Minibinder design against an archaeal FMN-binding protein

A phenylalanine on a target loop marked the binding site, beside a stretch of largely hydrophobic strand surface and a nearby helix. The target was an archaeal pyridoxamine 5'-phosphate oxidase-related FMN-binding protein, and the binder was a 72-residue helical miniprotein. All structures and binding outcomes here are computer predictions, not measurements.

Target sequence: MSIDAIAESTAASMSEGQMRELLEAEGVGTLGLPTGDLPYLVPISFGFDGDATLYFVFLLFGAESRKETLVTEAGRGRFLVYRAESMYDWQSVSLTGRITAVEEGEWDELRSAMENAWHPNVFSSAHPTRGVRGYSFEIDEWTGLQQRDVGGN

Starting binder: GLSREEAREYLSFFPQPVSEILLEVLEESGEEIYSKKSLMKIFEKAIERARENGDEKLERDLKKYAIVVANQ

Predicted structure:
């Protein structure tokens, strides 16, 4: 492979189908939330519904809920998902979307997207003070870049 | 902390086979309240089990998801 060929085959756009395949295959990404200055970034596990919605959950171990406050105030965020096998075999998908709290009636959709979610009886008389909060991320914009020069992956 | 039911719900959100091994360890723990430290111990035990079984992919995935919990 010549130096010129390497320079010219650095990256290509992903199709929507390729981006969906990556989102179905990966289970951890980086959530970005605006804070008025620098973004808040956190790695988080997610599920994908196969179409245009990601789901993720926050754990709330006490009264502190900076993540929940940021999500509620912004209502939108960024999400990055990538894989990298080598410098010639990688994919990177960047998303922009609207973030909404998943209400009790929508838990089935969250469970399905997370593949193996079991939710036997997560109803509490204490109502929304539960330690596990679910959110949907409805994708508005998609950008995917990749390099697949190794023939077949 | 989380009740056992809340911990079970959370760990069930991870994809198989990660969720399956985490839930097995959870049921073995017998605790009533789970802190972040407790959840990290569950991951630690699950990682050891995957390593002992020679399941390199599961071990790697568990380590990846443990970081998500640590950042909660």
């Amino acid at each position: 492979m010549s130096i010129d060929a390497i320079a010219e085959s650095t990256a290509a756009s992903m199709s929507e189908g390729q981006m969906r395949e990556l989102l179905e295959a990966e289970g951890v990404g980086t959530l970005g939330l605006p804070t008025g200055d620098l973004p808040y970034l956190v790695p988080i596990s997610f599920g994908f519904d196969g179409d245009a919605t990601l789901y993720f959950v926050f754990l709330l171990f006490g009264a502190e809920s900076r993540k929940e406050t940021l999500v509620t105030e912004a209502g939108r965020g960024r999400f990055l998902v990538y894989r990298a096998e080598s410098m010639y075999d990688w994919q990177s998908v960047s998303l922009t979307g609207r973030i909404t709290a998943v209400e009790e009636g929508e838990w089935d959709e969250l469970r399905s997207a997370m593949e193996n979610a079991w939710h036997p009886n997560v109803f509490s008389s204490a109502h929304p003070t539960r330690g596990v909060r679910g959110y949907s991320f409805e994708i508005d914009e998609w950008t995917g870049l990749q390099q697949r020069d190794v023939g077949g992956n | 902390g989380l009740s056992r039911e809340e911990a079970r719900e959370y760990l069930s959100f991870f994809p198989q086979p990660v969720s399956e091994i985490l839930l097995e360890v959870l049921e073995e723990s017998g605790e009533e309240i789970y802190s972040k430290k407790s959840l990290m111990k569950i991951f630690e035990k699950a990682i050891e089990r995957a390593r002992e079984n020679g399941d390199e992919k599961l071990e790697r995935d568990l380590k990846k998801y443990a970081i998500v919990v640590a950042n909660q």

The binder met the target mainly through its first and fourth helices and its two ends, while its third helix rested against the target's loop phenylalanine, Phe61. Each variant was built on and compared with the baseline, meaning the best design up to that point. Substitutions always refer to binder residues.

(1) Tyr65→Thr shortened a fourth-helix side chain that packed against the target's Gly27, Val28 and Ser45. The variant was predicted to perform worse than the baseline and was dropped. Thr65 could not be placed reliably, so its contacts were unknown. A short, polar, β-branched residue may have covered this patch poorly or unsettled the helix.

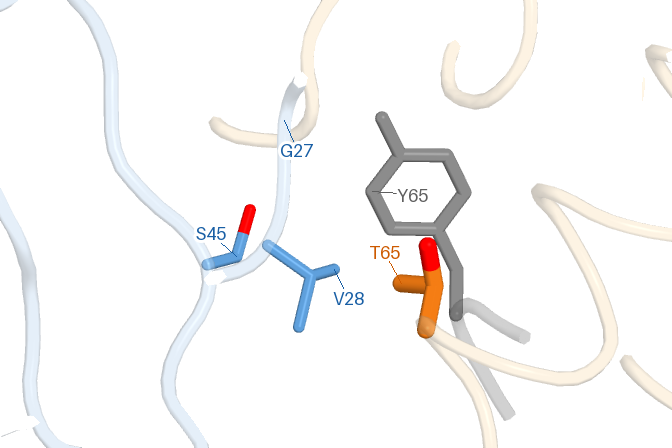
Tyr65→Thr beside target Gly27, Val28 and Ser45, with the old side chain in gray, the new one in orange and target residues in blue. Here and below, any dashes link polar atoms that lie close in one sampled model; the text counts only contacts that most of the models share.

(2) Glu9→Leu replaced a first-helix acid that lay against the target's Trp107. In the computational screen, it was predicted to strengthen binding, and it entered the baseline. Leu9 packed against target Ala126 and Val132, although binder Gln72 lost touch with target Phe58. Removing a charge from these nonpolar surroundings probably helped.

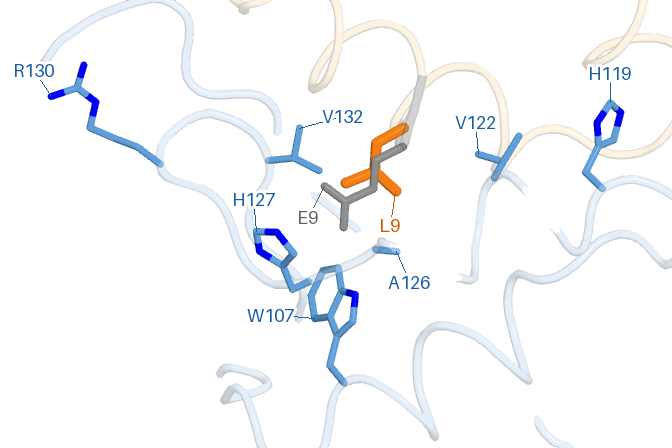
Glu9→Leu with target Trp107, Ala126 and Val132.

(3) Leu9→Trp + Phe13→Tyr + Ser35→Tyr enlarged three side chains. Leu9 had touched target Ala126 and Val132, Phe13 had sat among Val57, Trp107, Leu110 and Met114, and Ser35 had only grazed Phe61. With these substitutions the modelled complex weakened, and none was kept. Trp9 additionally reached target Trp107 and Phe123, Tyr13 traded Trp107 and Leu110 for Phe123, and Tyr35 stayed peripheral. Larger rings on neighboring helical turns may have crowded each other, but no single substitution could be blamed.

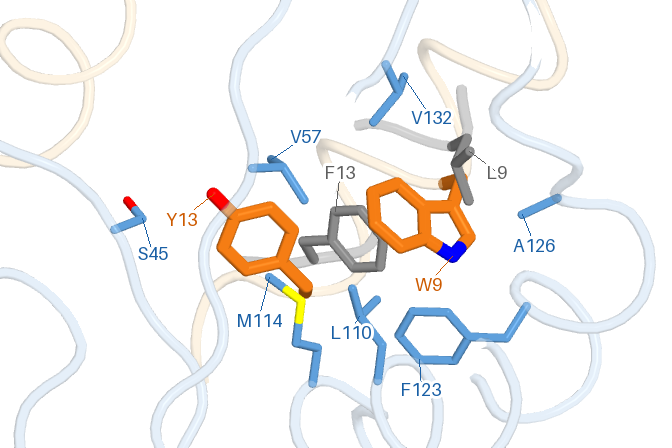
Phe13→Tyr and Leu9→Trp with target Val57, Leu110, Met114, Phe123 and Val132.

(4) Leu2→Glu put an acid near the binder's N-terminus, where leucine packed against the target's Leu59, Phe61 and Gly131. The variant's affinity was estimated to be lower than the baseline's, and Leu2 stayed. Glu2 kept those neighbors and hydrogen-bonded to the backbone of target Phe61 and Gly62, while binder Glu6 and Gln72 lost packing against Val132 and Leu59, respectively. The new bonds probably did not repay the cost of holding a charge against hydrophobic side chains.

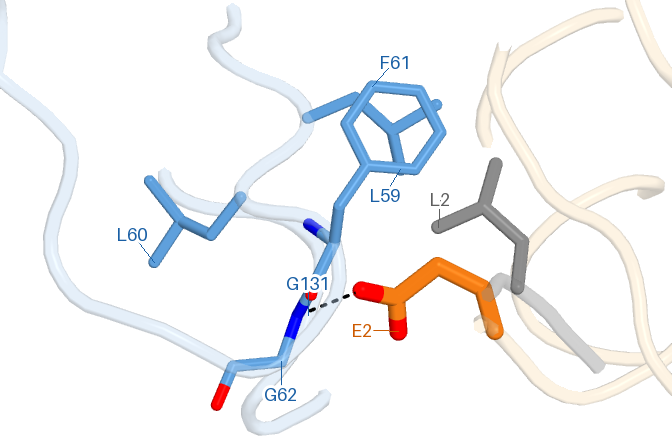
Leu2→Glu with target Leu59, Phe61, Gly62 and Gly131.

(5) Gln72→Trp changed the binder's last residue. Glutamine had packed against target Leu59 and hydrogen-bonded to its backbone, while its own backbone bonded to target Lys67. Against the target, the variant was expected to do worse than the baseline, so it was set aside. Trp72 lay against Leu59 and Phe61 but made neither hydrogen bond, and binder Leu2 lost contact with Leu59. Extra nonpolar surface apparently could not replace the polar anchoring.

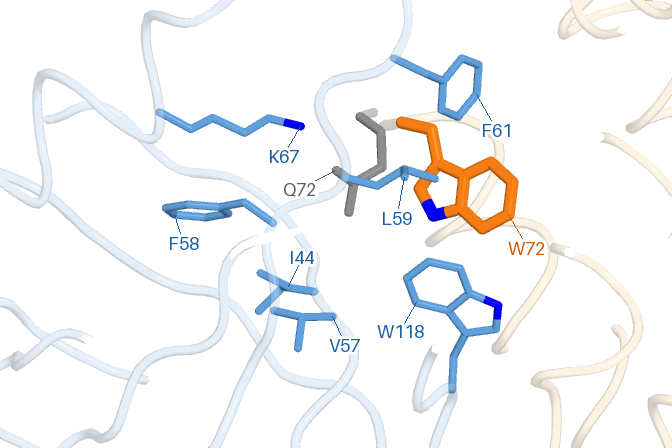
Gln72→Trp with target Leu59, Phe61 and Lys67.

(6) Leu9→Gln placed a neutral amide where leucine touched the target's Ala126 and Val132. The screen predicted essentially unchanged binding, and Leu9 remained. Gln9 hydrogen-bonded to target Thr129 and the backbone of His127, while binder Glu6 lost its own bond to Thr129 and its packing on Val132. Since glutamine matched leucine, the earlier gain at this position may have come more from removing the charge than from adding hydrophobicity.

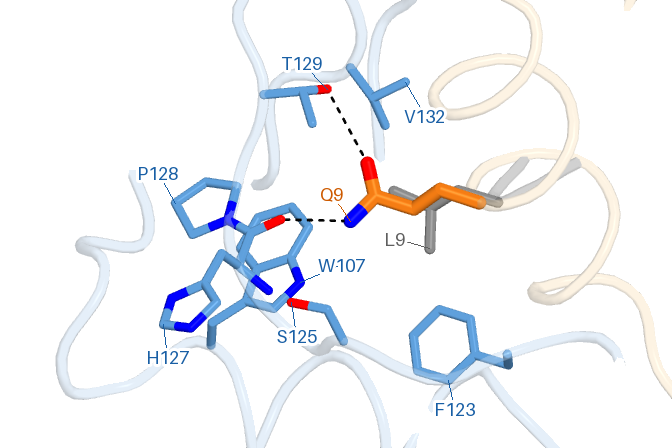
Leu9→Gln with target His127, Thr129 and Val132.

(7) Leu39→Tyr introduced a ring on the third helix, where leucine rested against the target's Phe61. Owing to this substitution, the predicted complex weakened, and the baseline stood. Tyr39 touched target Leu59 as well as Phe61, so the contacts did not explain the decline.

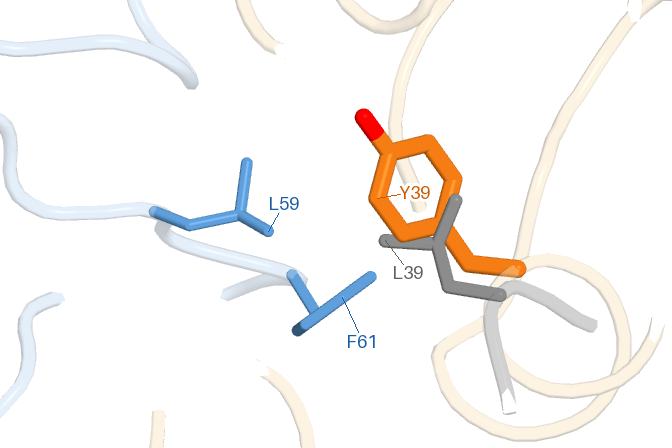
Leu39→Tyr with target Leu59 and Phe61.

(8) Glu6→Tyr + Leu9→Trp + Ile67→Val altered the first and fourth helices. Glu6 had hydrogen-bonded to target Thr129 and the Gly131 backbone and packed against Thr129 and Val132. Leu9 had touched Ala126 and Val132, and Ile67 had brushed Pro43. Estimated affinity was lower than the baseline's, and the set was discarded. Tyr6 bonded to the target's His127 backbone instead, Trp9 lay against Trp107, Phe123 and Val132, and Val67 remained marginal. Losing the glutamate's hydrogen bonds was a plausible cause, though this variant did not isolate it.

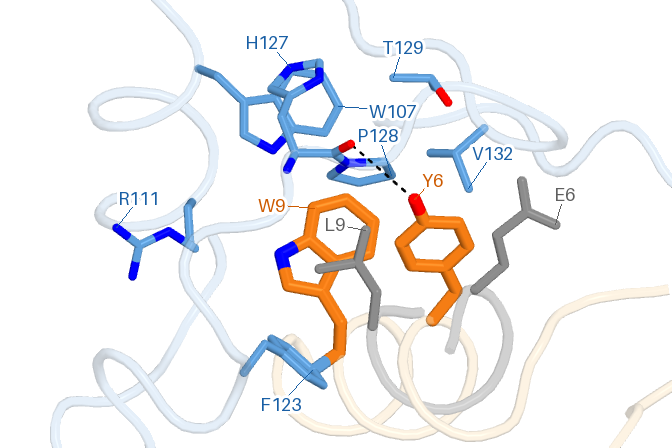
Leu9→Trp and Glu6→Tyr with target Trp107, Phe123, His127, Thr129 and Val132.

(9) Phe13→Trp enlarged the ring that sat among the target's Val57, Trp107, Leu110 and Met114. The variant was predicted to perform on par with the baseline and was not adopted. Trp13 left Trp107, kept the other neighbors and extended to target Phe46, Tyr55 and Phe56. The pocket seemed able to accommodate a larger ring without rewarding it.

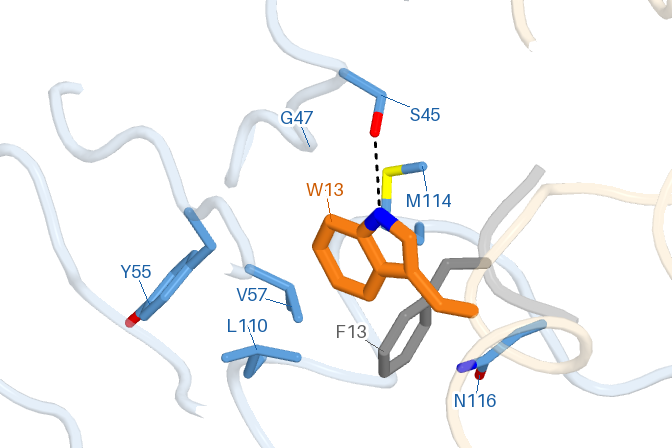
Phe13→Trp with target Tyr55, Val57, Leu110 and Met114.

(10) Gln72→Val put a small hydrophobic residue in place of the glutamine bonded to the target's Leu59 and Lys67. In the screen, it was predicted to weaken binding, and Gln72 was retained. Val72 packed against target Leu59 and Phe61. The backbone of binder Asn71 took over the Lys67 bond, but the Leu59 hydrogen bond disappeared and binder Leu39 lost Phe61. As both large and small replacements fared worse, the glutamine's amide probably mattered more than its size.

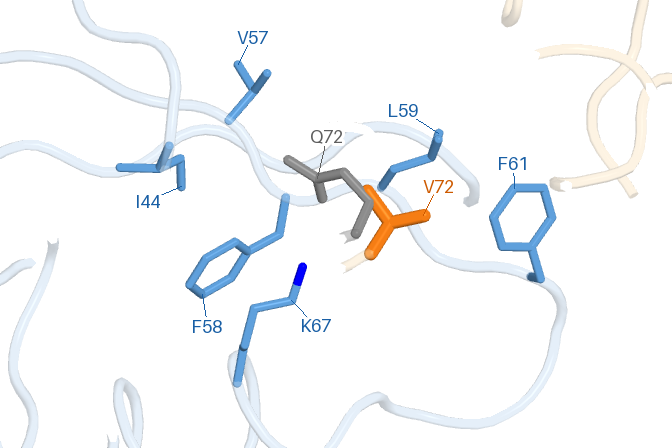
Gln72→Val with target Leu59, Phe61 and Lys67.

(11) Tyr65→Leu exchanged the ring covering target Gly27, Val28 and Ser45 for an aliphatic side chain. The modelled complex held about as well as before, and the baseline kept tyrosine. Leu65 touched only Val28. Taken with the threonine result, this suggested that the position needed a reasonably large nonpolar group, though not necessarily an aromatic one.

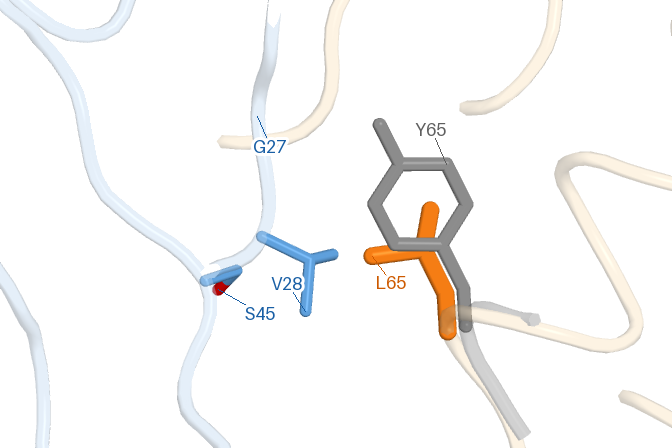
Tyr65→Leu with target Gly27, Val28 and Ser45.

(12) Phe13→Leu reduced the side chain lying among the target's Val57, Trp107, Leu110 and Met114. The variant's affinity was estimated to be higher than the baseline's, and it became the new baseline. Leu13 packed against target Leu110, Arg111 and Met114, all on one helix. Elsewhere, binder Gln72 regained Phe58 and bonded to the Val57 backbone. Those gains had also accompanied Trp13 without benefit, so a more comfortable fit of leucine against the target helix was the likelier explanation.

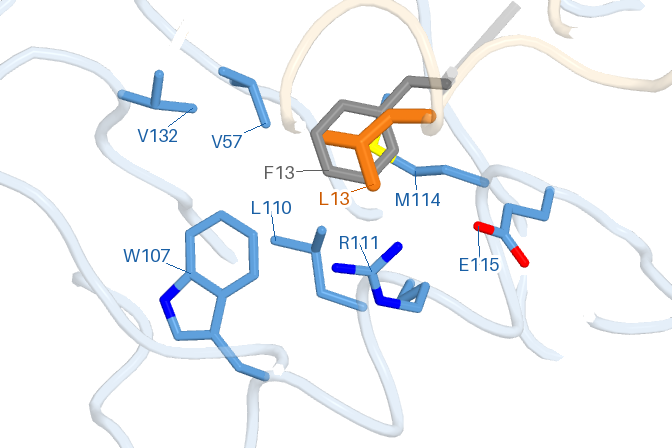
Phe13→Leu with target Val57, Leu110, Arg111 and Met114.

(13) Glu6→His replaced the acid that hydrogen-bonded to target Thr129 and the Gly131 backbone and packed against Val132. Against the target, this variant was predicted to fall short of the baseline, and it was dropped. His6 packed against Gly131 and Val132 but formed neither bond. The imidazole probably could not reproduce the reach and geometry of the carboxylate.

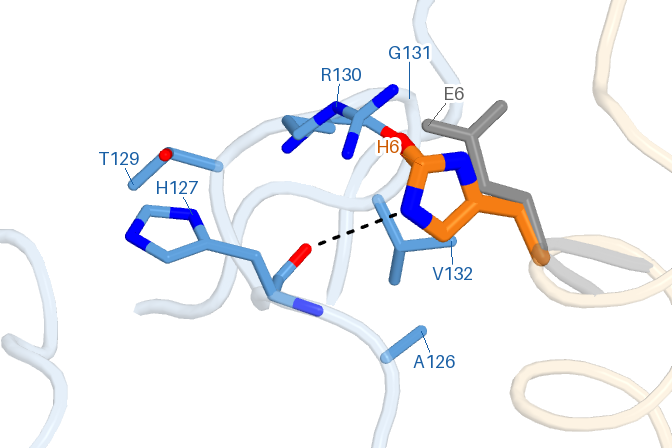
Glu6→His with target Thr129, Gly131 and Val132.

(14) Glu6→Tyr, this time alone, changed the same partner of target Thr129, Gly131 and Val132. It was predicted to weaken binding greatly, and Glu6 stayed. Tyr6 bonded to the backbone of target His127 and Arg130 and packed along that loop, but the original hydrogen bonds vanished. So did the backbone bond between binder Gly1 and target Phe61. The bulky ring may have displaced the binder's N-terminus as well as removing a well-placed acid.

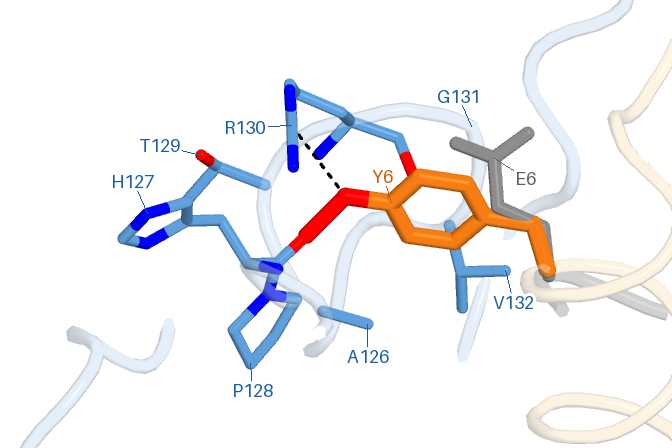
Glu6→Tyr with target His127, Pro128, Thr129, Arg130, Gly131 and Val132.

(15) Glu56→Lys reversed a charge on the fourth helix, at a position with no persistent target contact. The predicted complex was about as strong as before, and the substitution was not carried forward. Lys56 likewise stayed clear of the target, which probably explained the lack of effect.

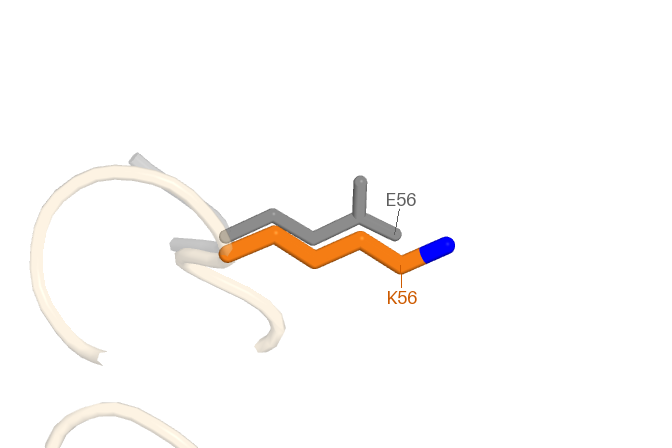
Glu56→Lys, with no target residue near enough to be drawn.

(16) Gly1→Ala + Lys36→Phe + Val68→Leu changed three interface positions. Gly1 had made a backbone-to-backbone hydrogen bond with target Phe61, Lys36 had packed against that same residue, and Val68 had sat on Val28, Ile44 and Ser45. Affinity was estimated to be far below the baseline's, and all three were discarded. Ala1 lost the hydrogen bond, Phe36 still touched Phe61, and Leu68 shifted to Val28 and Pro43. Binder Leu2, Leu39 and Tyr65 also lost packing, which suggested a broad disturbance that could not be assigned to one substitution.

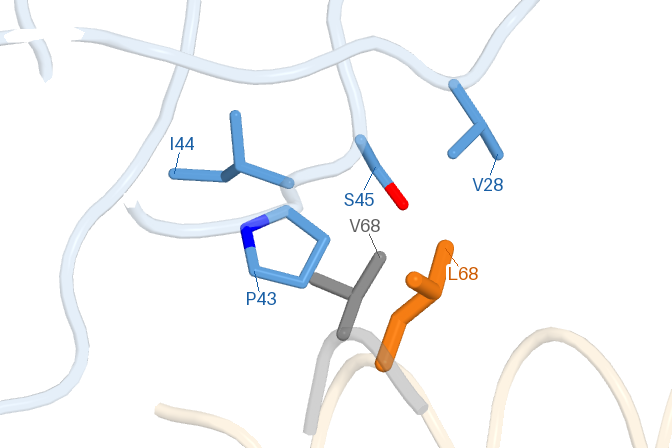
Val68→Leu with target Val28, Pro43, Ile44 and Ser45.

(17) Ser12→Asp + Pro15→Met + Leu23→Met affected the first two helices and the loop between them. Ser12 had hydrogen-bonded to target Arg111 and packed against Phe123, Pro15 had skimmed Met114 and Glu115, and Leu23 had no lasting contact. The variant was predicted to perform worse than the baseline and was not kept. Asp12 lost the Arg111 bond, and neither methionine engaged the target appreciably. Binder Phe14 gained contacts with target Ser45, Phe56 and Val57, while binder Leu13 lost Leu110. The missing bond or a loop loosened without proline could have been responsible.

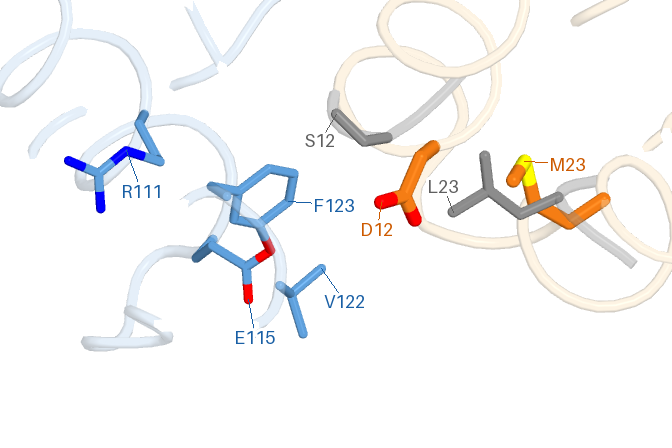
Ser12→Asp and Leu23→Met with target Arg111, Glu115, Val122 and Phe123.

(18) Phe14→Tyr added a hydroxyl to a loop residue that only grazed the target's Ser45. The screen predicted little change in binding, and the baseline was left as it was. Tyr14 made only glancing contact with target Ser45, Met114 and Glu115, so the hydroxyl apparently found no useful partner.

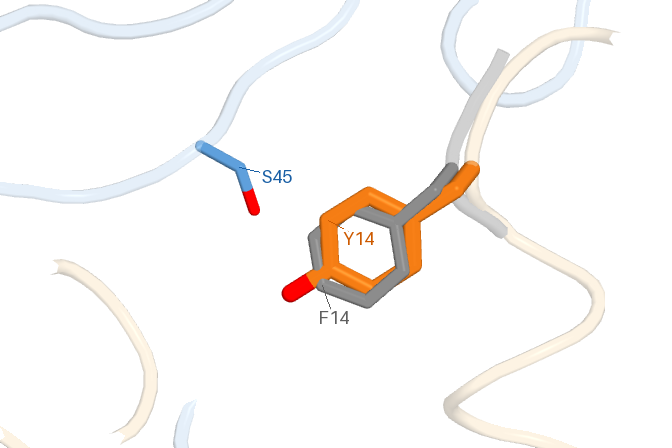
Phe14→Tyr beside target Ser45.

(19) Tyr10→Phe + Phe14→Leu + Lys64→Thr trimmed three side chains. Tyr10 had packed against target Val57 and Leu59, Phe14 had grazed Ser45, and Lys64 had rested on Val28. With these substitutions the modelled complex strengthened, and all three entered the baseline. Phe10 and Thr64 kept the same partners, and Leu14 remained peripheral. Target Arg130 gained a salt bridge with binder Glu6 and a hydrogen bond with the Gly1 backbone, while binder Val68 lost Ser45 and Gln72 lost Val57 and Phe58. Shedding polar groups near hydrophobic surface, or the new Arg130 pairing, may have helped, but the individual contributions were not separated.

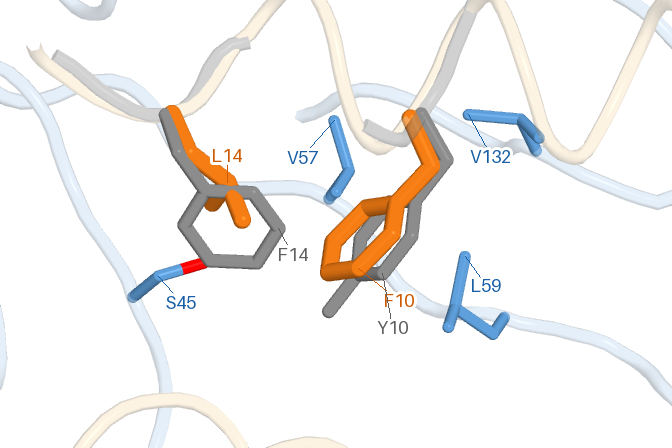
Tyr10→Phe and Phe14→Leu with target Ser45, Val57, Leu59 and Val132.

Variant 19 was the best design overall, carrying Glu9→Leu + Tyr10→Phe + Phe13→Leu + Phe14→Leu + Lys64→Thr. It was predicted to bind far better than the starting design, and its interface was modelled with confidence.

Final binder: GLSREEARLFLSLLPQPVSEILLEVLEESGEEIYSKKSLMKIFEKAIERARENGDEKLERDLKTYAIVVANQ

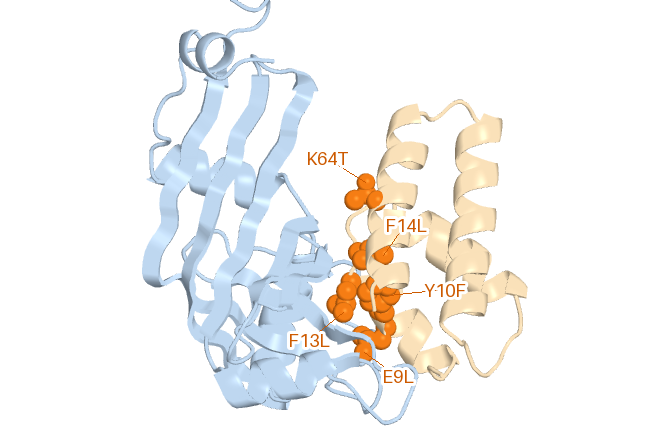
The final complex, with the target in pale blue, the binder in pale orange and the side chains that differ from the start as orange spheres.

The predictions favored a binder with specific polar anchors and moderately sized nonpolar side chains. Binder Glu6 engaged the target's Thr129, Arg130 and Gly131, Gln72 bonded to Leu59 and Lys67, and the Gly1 backbone paired with Phe61. Every replacement tried at positions 6 and 72 lowered predicted binding.

Among the packing positions, the predictions favored leucine at binder positions 2 and 39 around target Phe61, and leucine at 13 against Leu110 and Met114. Position 9 did best with an uncharged residue, leucine or glutamine, and position 65 with tyrosine or leucine over target Val28. Phe10 on target Val57 and Leu59, and Thr64 and Val68 on Val28, belonged to the best design, although those positions were only varied in combination.

The predictions argued against acids at binder positions 2 and 9, threonine at 65, and giving up the anchoring hydrogen bonds for extra packing. No variant that introduced a new or larger aromatic ring improved predicted binding, even when the ring reached more of the target.